Q: The target is a GAF domain-containing protein from Alteribacillus, possibly just one domain of it, and the starting design is a 64-residue minibinder.

Target: MNKSELLDEMRLEVGRAQDQAMTLDEFYQNVLQTFEHTWSFCDRTFILDYQWEYFNVIGLQEPKIRYDVKDTQAMYCAIHGKTASYSTIHSNFLCTPFYHNALLKGILVLKVNTESYVFQKEDVVFLEEVSRFLGTATLDFV

Starting design: MTDEEKAFALAVELFNKMLEYSKYLTKADARNLMSQGIQAQREVDQEALRQAMRDLEAIVKARQ

Backbone model:
């Protein structure tokens, strides 16, 4: 499957995630599961669920934890309204915010191993599409 | 600096001040101020960002 077909399949799977979910948390888990099942070079995906002074970290294989907003750089991408990238020695991250109108709901984070993958322009475009979908979809959950 | 860069810097300043005075802010205050700041930054509206800053300072002064 070429990359364009893969991204089209992921769009369909994200839409299915909304249809199958009964709660916002379940919807987020379904979206994250779609990334990890469909995108083979993805090491991890997670959502930073914005709660003012902290993010709730939502991921498939991690205990739920909280990060203070002041201890992360992720908030700057949300203030800027643009996808940002970050690197460590072993990992590259893409972070994209999602909103209901101007109300920040969270940040979608995609992590890859540095030695395994380099993010492409198409990855950013897709992540931003998913983030717009996440922002809109949150209206359907309480 | 461009107007966009100035607006972003003001929005970051607003956020940093909100953290500094966080004990005086309810969750609703913080959400409203941050939404106001993000919207103003998107519109490159420096005066709206400065107004959000004044609104923050008024809340803090009232609760000190």

How does the binder sit?

A: It rests on the target with two helices. On the first, Phe8, Val12 and Phe15 cover a largely hydrophobic patch formed by the target's Val69, Met75, Tyr76, Ile79 and His80. The binder's Met18, Leu19, Leu25 and Ala30 gather around target Trp52, while its Ser22 and Lys27 hydrogen-bond to target Glu53 and Gln51, respectively. Farther along, the second helix meets target Tyr99, Asn101 and Ala102. All structures and binding effects here are computed estimates that experiments would have to confirm.

Q: With that design as the template, what does p.Phe8Trp do?

A: Predicted affinity is much lower. Binder Phe8 lies against target Ile79 and His80, and with tryptophan there, no reliable binding arrangement emerges. The larger double ring may not fit the available space.

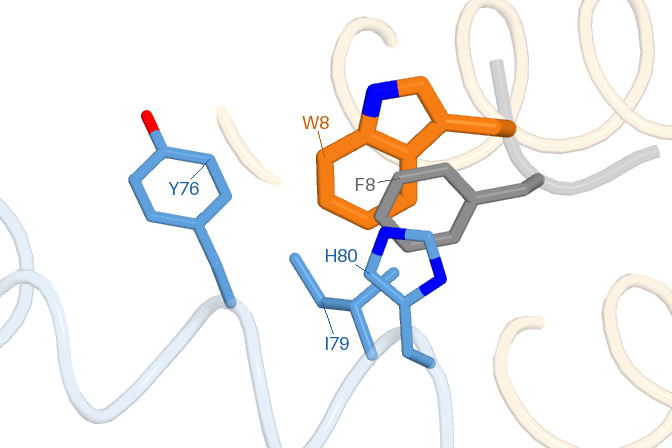
The p.Phe8Trp substitution near target Tyr76, Ile79 and His80, with the old side chain gray, the new one orange and target residues blue. Dashes in these pictures mark polar contacts in a single prediction; a bond that most other predictions lack is treated as absent in the text.

Q: What about p.Leu19Ser+p.Leu25Phe?

A: This variant is a far poorer predicted binder. Both binder leucines touch target Trp52, Leu19 from the first helix and Leu25 from the loop, and Leu19 also reaches target Lys70. The variant's placement is uncertain. Serine removes nonpolar surface and phenylalanine adds bulk, so either could upset the fit around the tryptophan.

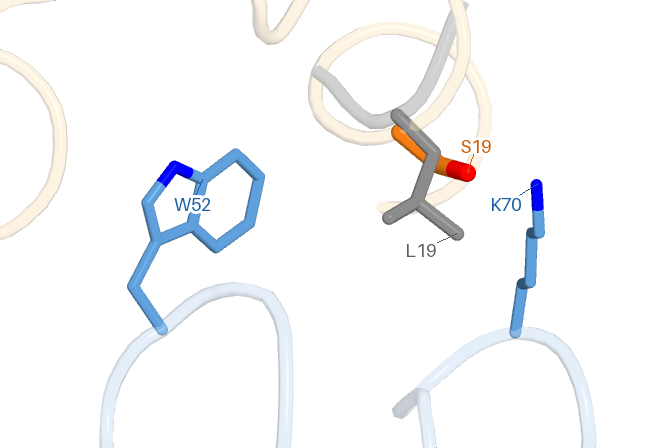
The p.Leu19Ser substitution, overlaid on the template's pose, with target Trp52 and Lys70.

Q: And p.Phe15His+p.Leu19Glu?

A: The predicted effect is strongly negative. In the template, Phe15 nestles against target Val69, Met75 and Ile79, one helical turn from Leu19. The variant has no dependable pose, plausibly because polar side chains give up favorable contact with water when buried against these greasy surfaces.

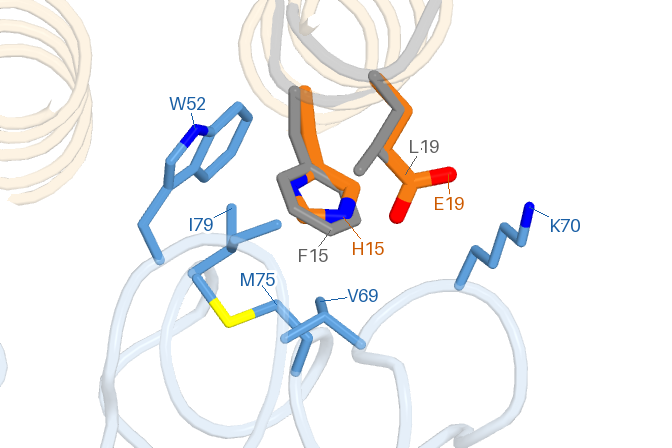
The p.Phe15His+p.Leu19Glu variant, overlaid on the template's pose, with target Trp52, Val69, Lys70, Met75 and Ile79.

Q: How does p.Gln39Leu fare, on the second helix?

A: It is expected to be a weaker binder. Leucine touches target Ala102 just as glutamine does, and binder Arg31 even gains a hydrogen bond to the backbone of target Tyr50. The contacts do not explain the decline.

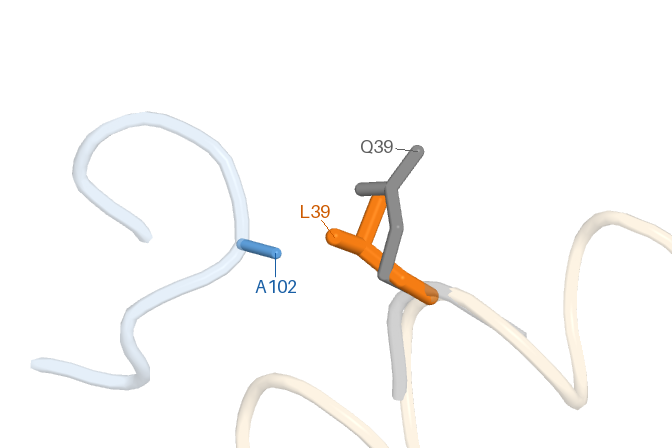
The p.Gln39Leu substitution beside target Ala102.

Q: What happens with p.Phe15Trp+p.Ser35Tyr?

A: The pair is predicted to be very harmful. Binder Phe15 sits on the hydrophobic patch, and Ser35 hydrogen-bonds to the backbone of target Ala102. With both enlarged, the binder cannot be placed with confidence. Crowding is possible at either site, but this variant cannot separate them.

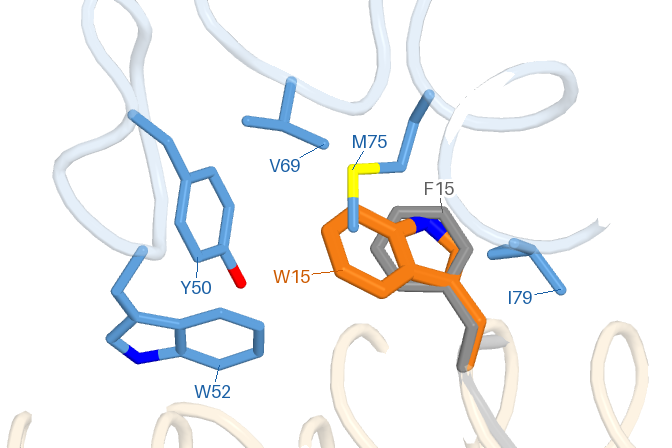
The p.Phe15Trp substitution, superimposed on the template's pose, with target Tyr50, Trp52, Val69, Met75 and Ile79.

Q: What about p.Ala30Arg+p.Arg42His?

A: Predicted affinity is far lower, with no clear binding mode. Binder Ala30 tucks against target Trp52, where a long, charged arginine may not fit. Binder Arg42 leans on target Tyr99 and hydrogen-bonds to the Asn101 backbone, which the shorter histidine may fail to reach.

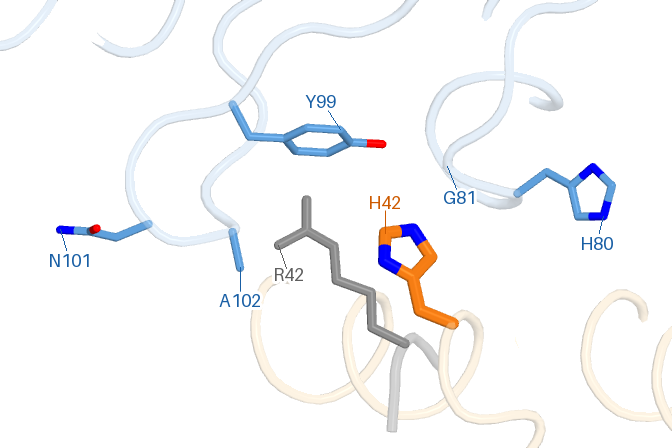
The p.Arg42His substitution near target His80, Tyr99, Asn101 and Ala102.

Q: And p.Phe15Trp by itself?

A: Alone, it also gives a much poorer predicted binder. No trustworthy pose replaces the phenylalanine's fit against target Val69, Met75 and Ile79. Tryptophan is aromatic too, so this site apparently depends on the ring's size and shape.

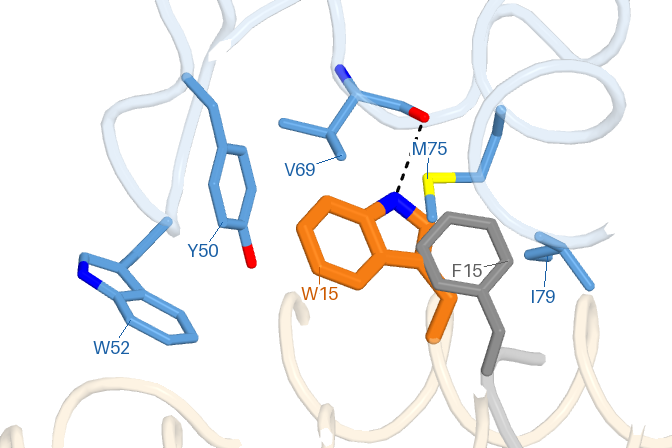
The p.Phe15Trp substitution among target Tyr50, Trp52, Val69, Met75 and Ile79.

Q: How does p.Met18Leu+p.Lys27Arg compare with the template?

A: Its predicted affinity is lower. Leucine keeps the methionine's contact with target Trp52, but arginine loses the lysine's hydrogen bond to target Gln51 and only grazes Trp52. Binder Leu25 also comes away from that tryptophan. These losses may account for the decline, though neither substitution can be blamed alone.

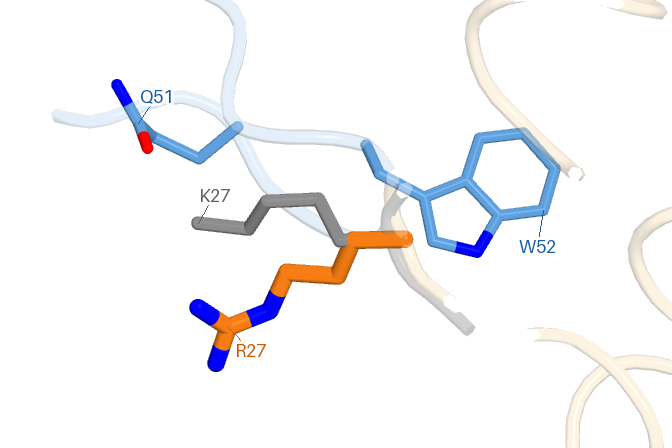
The p.Lys27Arg substitution beside target Gln51 and Trp52.

Q: What does p.Ser35Arg do?

A: Its predicted effect is sharply negative, and the pose becomes uncertain. The binder's small serine approaches target Ala102 closely enough to bond with its backbone. Arginine can donate hydrogen bonds too, but is probably too large for that spacing.

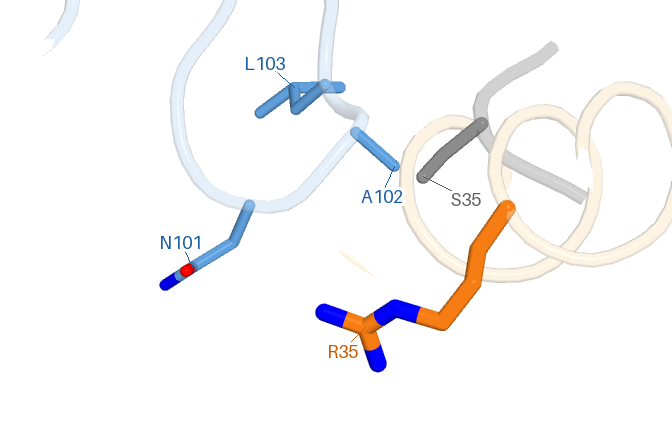
The p.Ser35Arg substitution near target Asn101, Ala102 and Leu103.

Q: And p.Arg42Thr?

A: A much weaker binder is expected, with no settled position on the target. Threonine is short and branched, so it probably cannot replace arginine's contact with target Tyr99 or extend to the Asn101 backbone. A need for reach would also fit the earlier histidine variant.

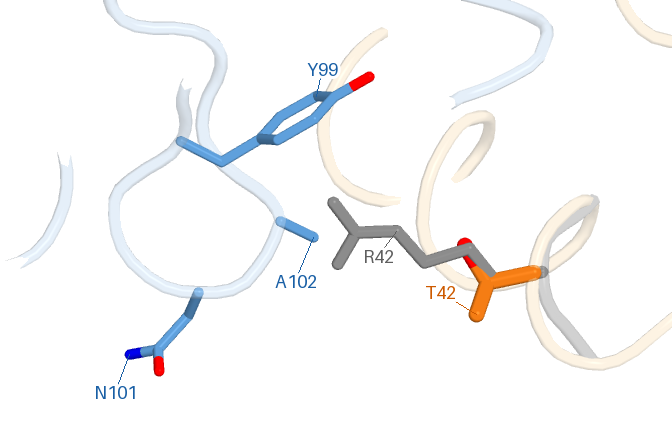
The p.Arg42Thr substitution, overlaid on the template's pose, with target Tyr99, Asn101 and Ala102.

Q: What about p.Arg31Tyr?

A: Predicted affinity is far higher, and this variant becomes the template. Binder Arg31 only brushes target Leu103, whereas tyrosine lies against target Tyr50, Trp52 and Leu103 and hydrogen-bonds to the Tyr50 backbone. Its rigid ring probably suits these aromatic and aliphatic neighbors better than a flexible, charged chain, while its hydroxyl finds a polar partner.

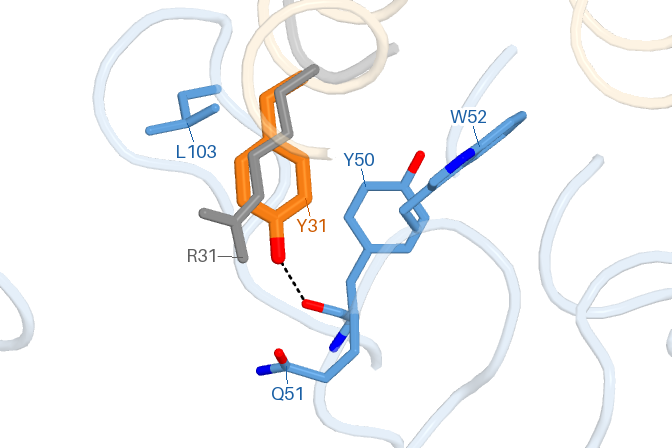
The p.Arg31Tyr substitution among target Tyr50, Gln51, Trp52 and Leu103.

Q: On that template, what does p.Phe8Tyr+p.Leu19Pro do?

A: It is predicted to be highly harmful, leaving the binding mode unresolved. Tyrosine adds a hydroxyl where binder Phe8 meets target Ile79 and His80. Proline replaces the leucine against target Trp52 and Lys70 and, lacking a backbone amide hydrogen, may distort the first helix. Either could be responsible.

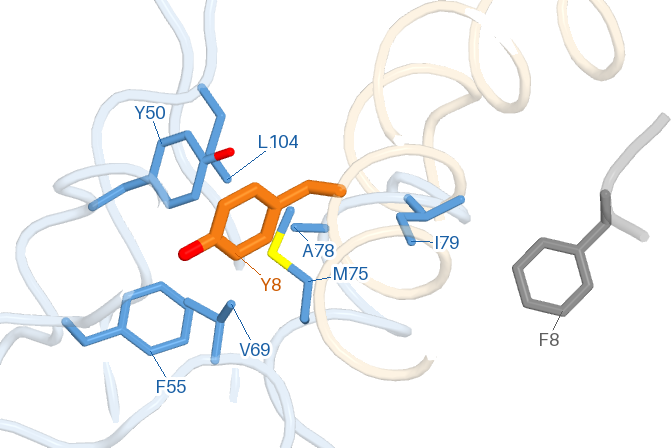
The p.Phe8Tyr substitution, superimposed on the template's pose, with target residues including Val69, Met75, Ala78 and Ile79.

Q: How does p.Met18Ile+p.Tyr31Asp fare?

A: It is a far poorer predicted binder and cannot be reliably positioned. Aspartate removes the ring that meets target Tyr50, Trp52 and Leu103 and brings a charge to that surface, a likely cost given the gain from tyrosine. Isoleucine may contribute too, since it is less adaptable than the methionine beside target Trp52.

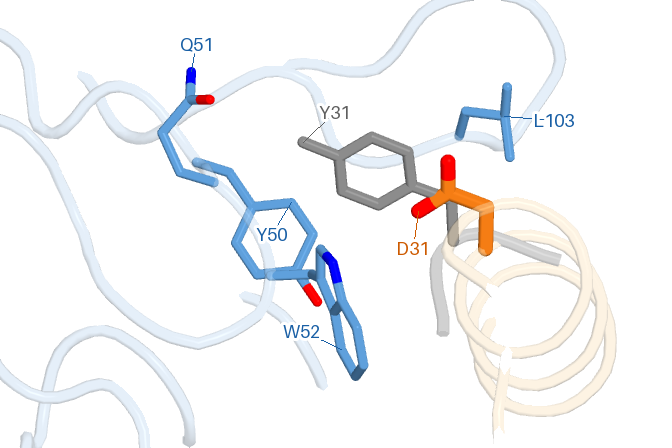
The p.Tyr31Asp substitution among target Tyr50, Gln51, Trp52 and Leu103.

Q: What happens with p.Asn16Asp+p.Gly37Leu?

A: The predicted effect is positive, and both substitutions join the template. Like asparagine, aspartate only skims target Tyr76. Leucine makes slight contact with target Ile79, where glycine has no steady partner. Binder Ser35 and Ile38 gain packing against target Ala102, while binder Met34, Gln39 and Gln41 lose theirs against target Ile79, Ala102 and His80, respectively. This exchange offers no clear explanation. Leucine may steady the helix better than glycine, but its contribution is not isolated.

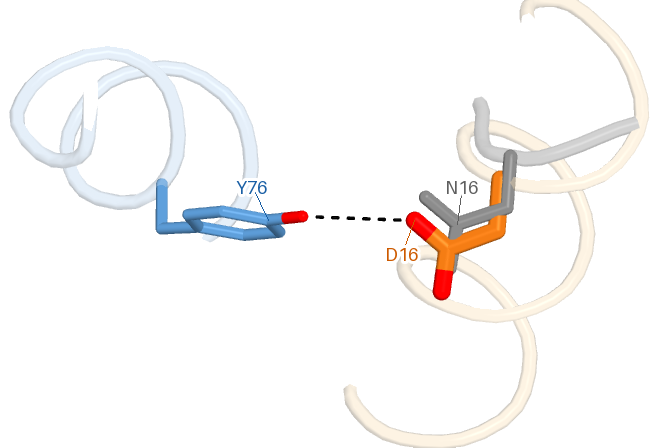
The p.Asn16Asp substitution beside target Tyr76.

Q: And p.Val12Ile+p.Asp16Gly?

A: This variant is expected to be a far weaker binder, and its placement is unclear. In the template, Val12 rests on target Tyr76, which Asp16 scarcely reaches. Isoleucine's extra carbon could crowd that ring, or glycine could loosen the first helix.

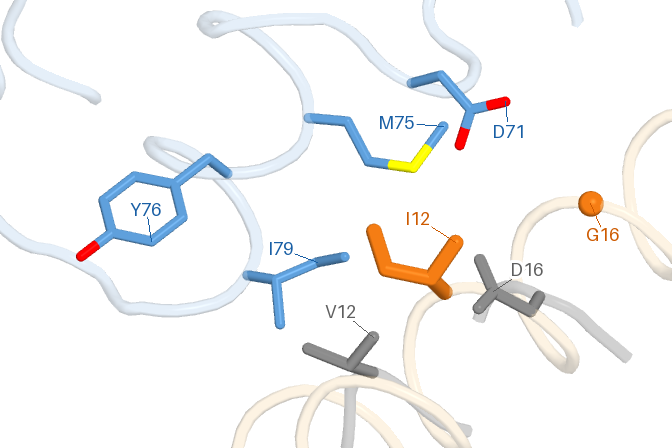
The p.Val12Ile+p.Asp16Gly variant near target Asp71, Met75, Tyr76 and Ile79.

Q: What about p.Ala30Gly+p.Gln41Met?

A: Together they are predicted to be helpful, and the template takes on both. Glycine retains little of alanine's contact with target Trp52. Methionine settles against target His80, whereas glutamine only brushes it and Ile79. Elsewhere, binder Glu4 gains a hydrogen bond to target His80 and a salt bridge with target Lys82, and binder Lys27 now leans on target Trp52. The added packing and charge pairing may outweigh the lost methyl group, though the credit belongs to the pair.

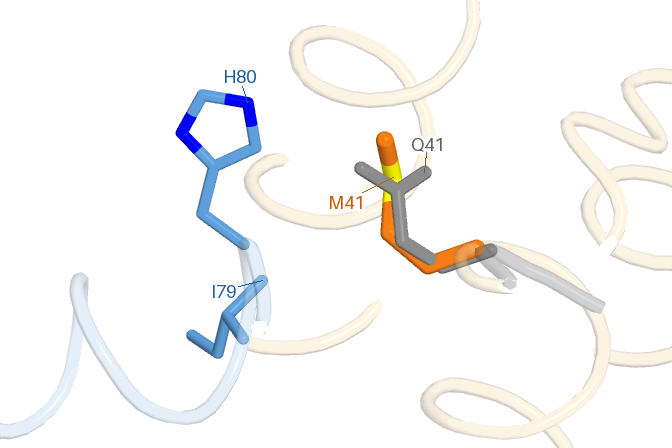
The p.Gln41Met substitution beside target Ile79 and His80.

Q: What does p.Phe8Val+p.Leu25Glu do?

A: Predicted affinity is much lower. Valine still touches target His80 but no longer reaches Ile79, and binder Glu4 and Met41 lose their hydrogen bond and packing with His80, respectively. Glutamate keeps leucine's contact with target Trp52 but places a charge beside its ring. Both a looser fit and mismatched polarity could contribute.

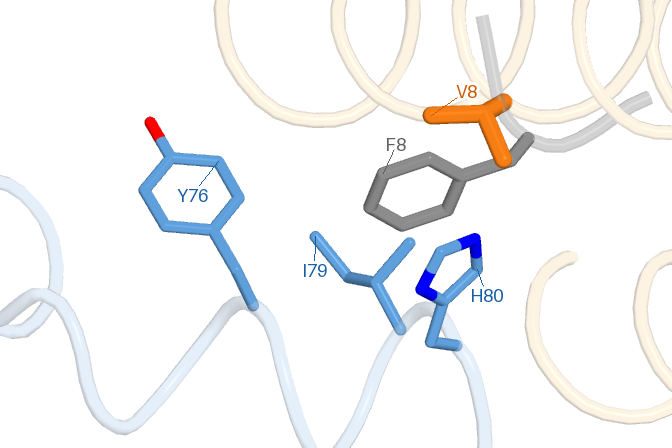
The p.Phe8Val substitution near target Tyr76, Ile79 and His80.

Q: And p.Ser35Thr?

A: It is predicted to be harmless, with affinity about unchanged, so the template keeps serine. Threonine stays against target Ala102 but loses the backbone hydrogen bond, and binder Tyr31 loses its packing against target Trp52. Considered alongside the arginine and tyrosine variants, this suggests that small size matters more at binder position 35 than the bond itself.

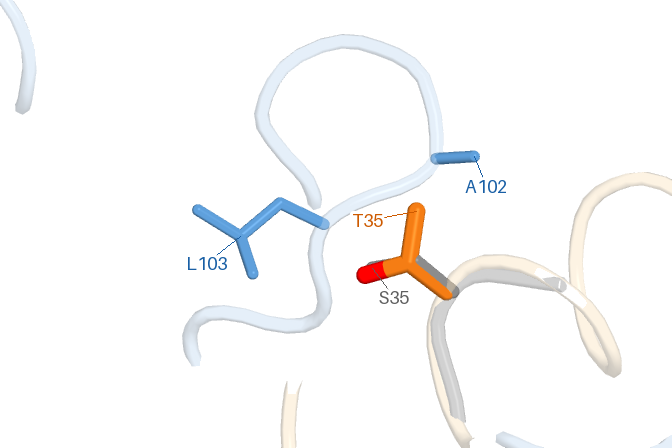
The p.Ser35Thr substitution beside target Ala102 and Leu103.

Q: Which design is best overall?

A: The one carrying p.Asn16Asp+p.Ala30Gly+p.Arg31Tyr+p.Gly37Leu+p.Gln41Met. It is a far better predicted binder than the starting design, and its interface is modelled with confidence.

Final design: MTDEEKAFALAVELFDKMLEYSKYLTKADGYNLMSQLIQAMREVDQEALRQAMRDLEAIVKARQ

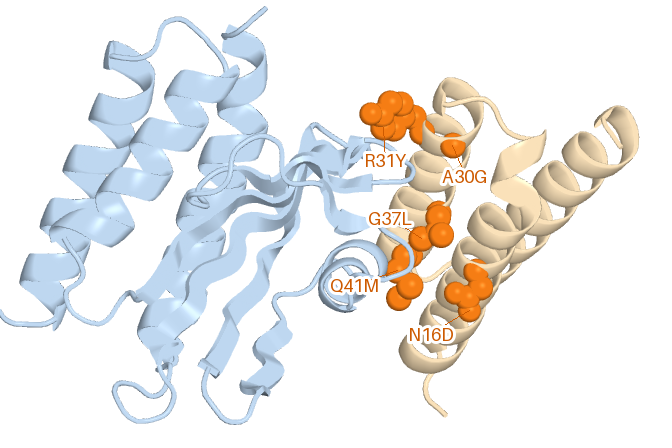
The whole final complex, with the target pale blue, the binder pale orange and side chains that differ from the start as orange spheres.

Q: What does this target want from a binder?

A: The predictions favor closely fitted nonpolar side chains on the first helix: phenylalanine at positions 8 and 15 and valine at 12, covering the patch around target Tyr76 and Ile79. Around target Trp52 they favor binder Met18, Leu19 and Leu25, with Ser22 and Lys27 supplying hydrogen bonds nearby. The clearest single gain comes from tyrosine at binder position 31, which combines aromatic packing with a bond to the target's Tyr50 backbone.

Farther along the second helix, the preferred pattern is a small residue at 35, glutamine rather than leucine at 39, and a long arginine at 42 reaching the target's Asn101 backbone. Binder Met34, Leu37, Ile38 and Met41 extend the nonpolar face, and Glu4 pairs with target Lys82. Support for the binder's Asp16, Gly30, Leu37 and Met41 comes only from paired substitutions.

The predictions argue against tryptophan at binder positions 8 or 15, a bulky residue at 35 and a short one at 42. Less directly, since these occur only in pairs, they also disfavor new charges against target Trp52 and proline or glycine within the first helix.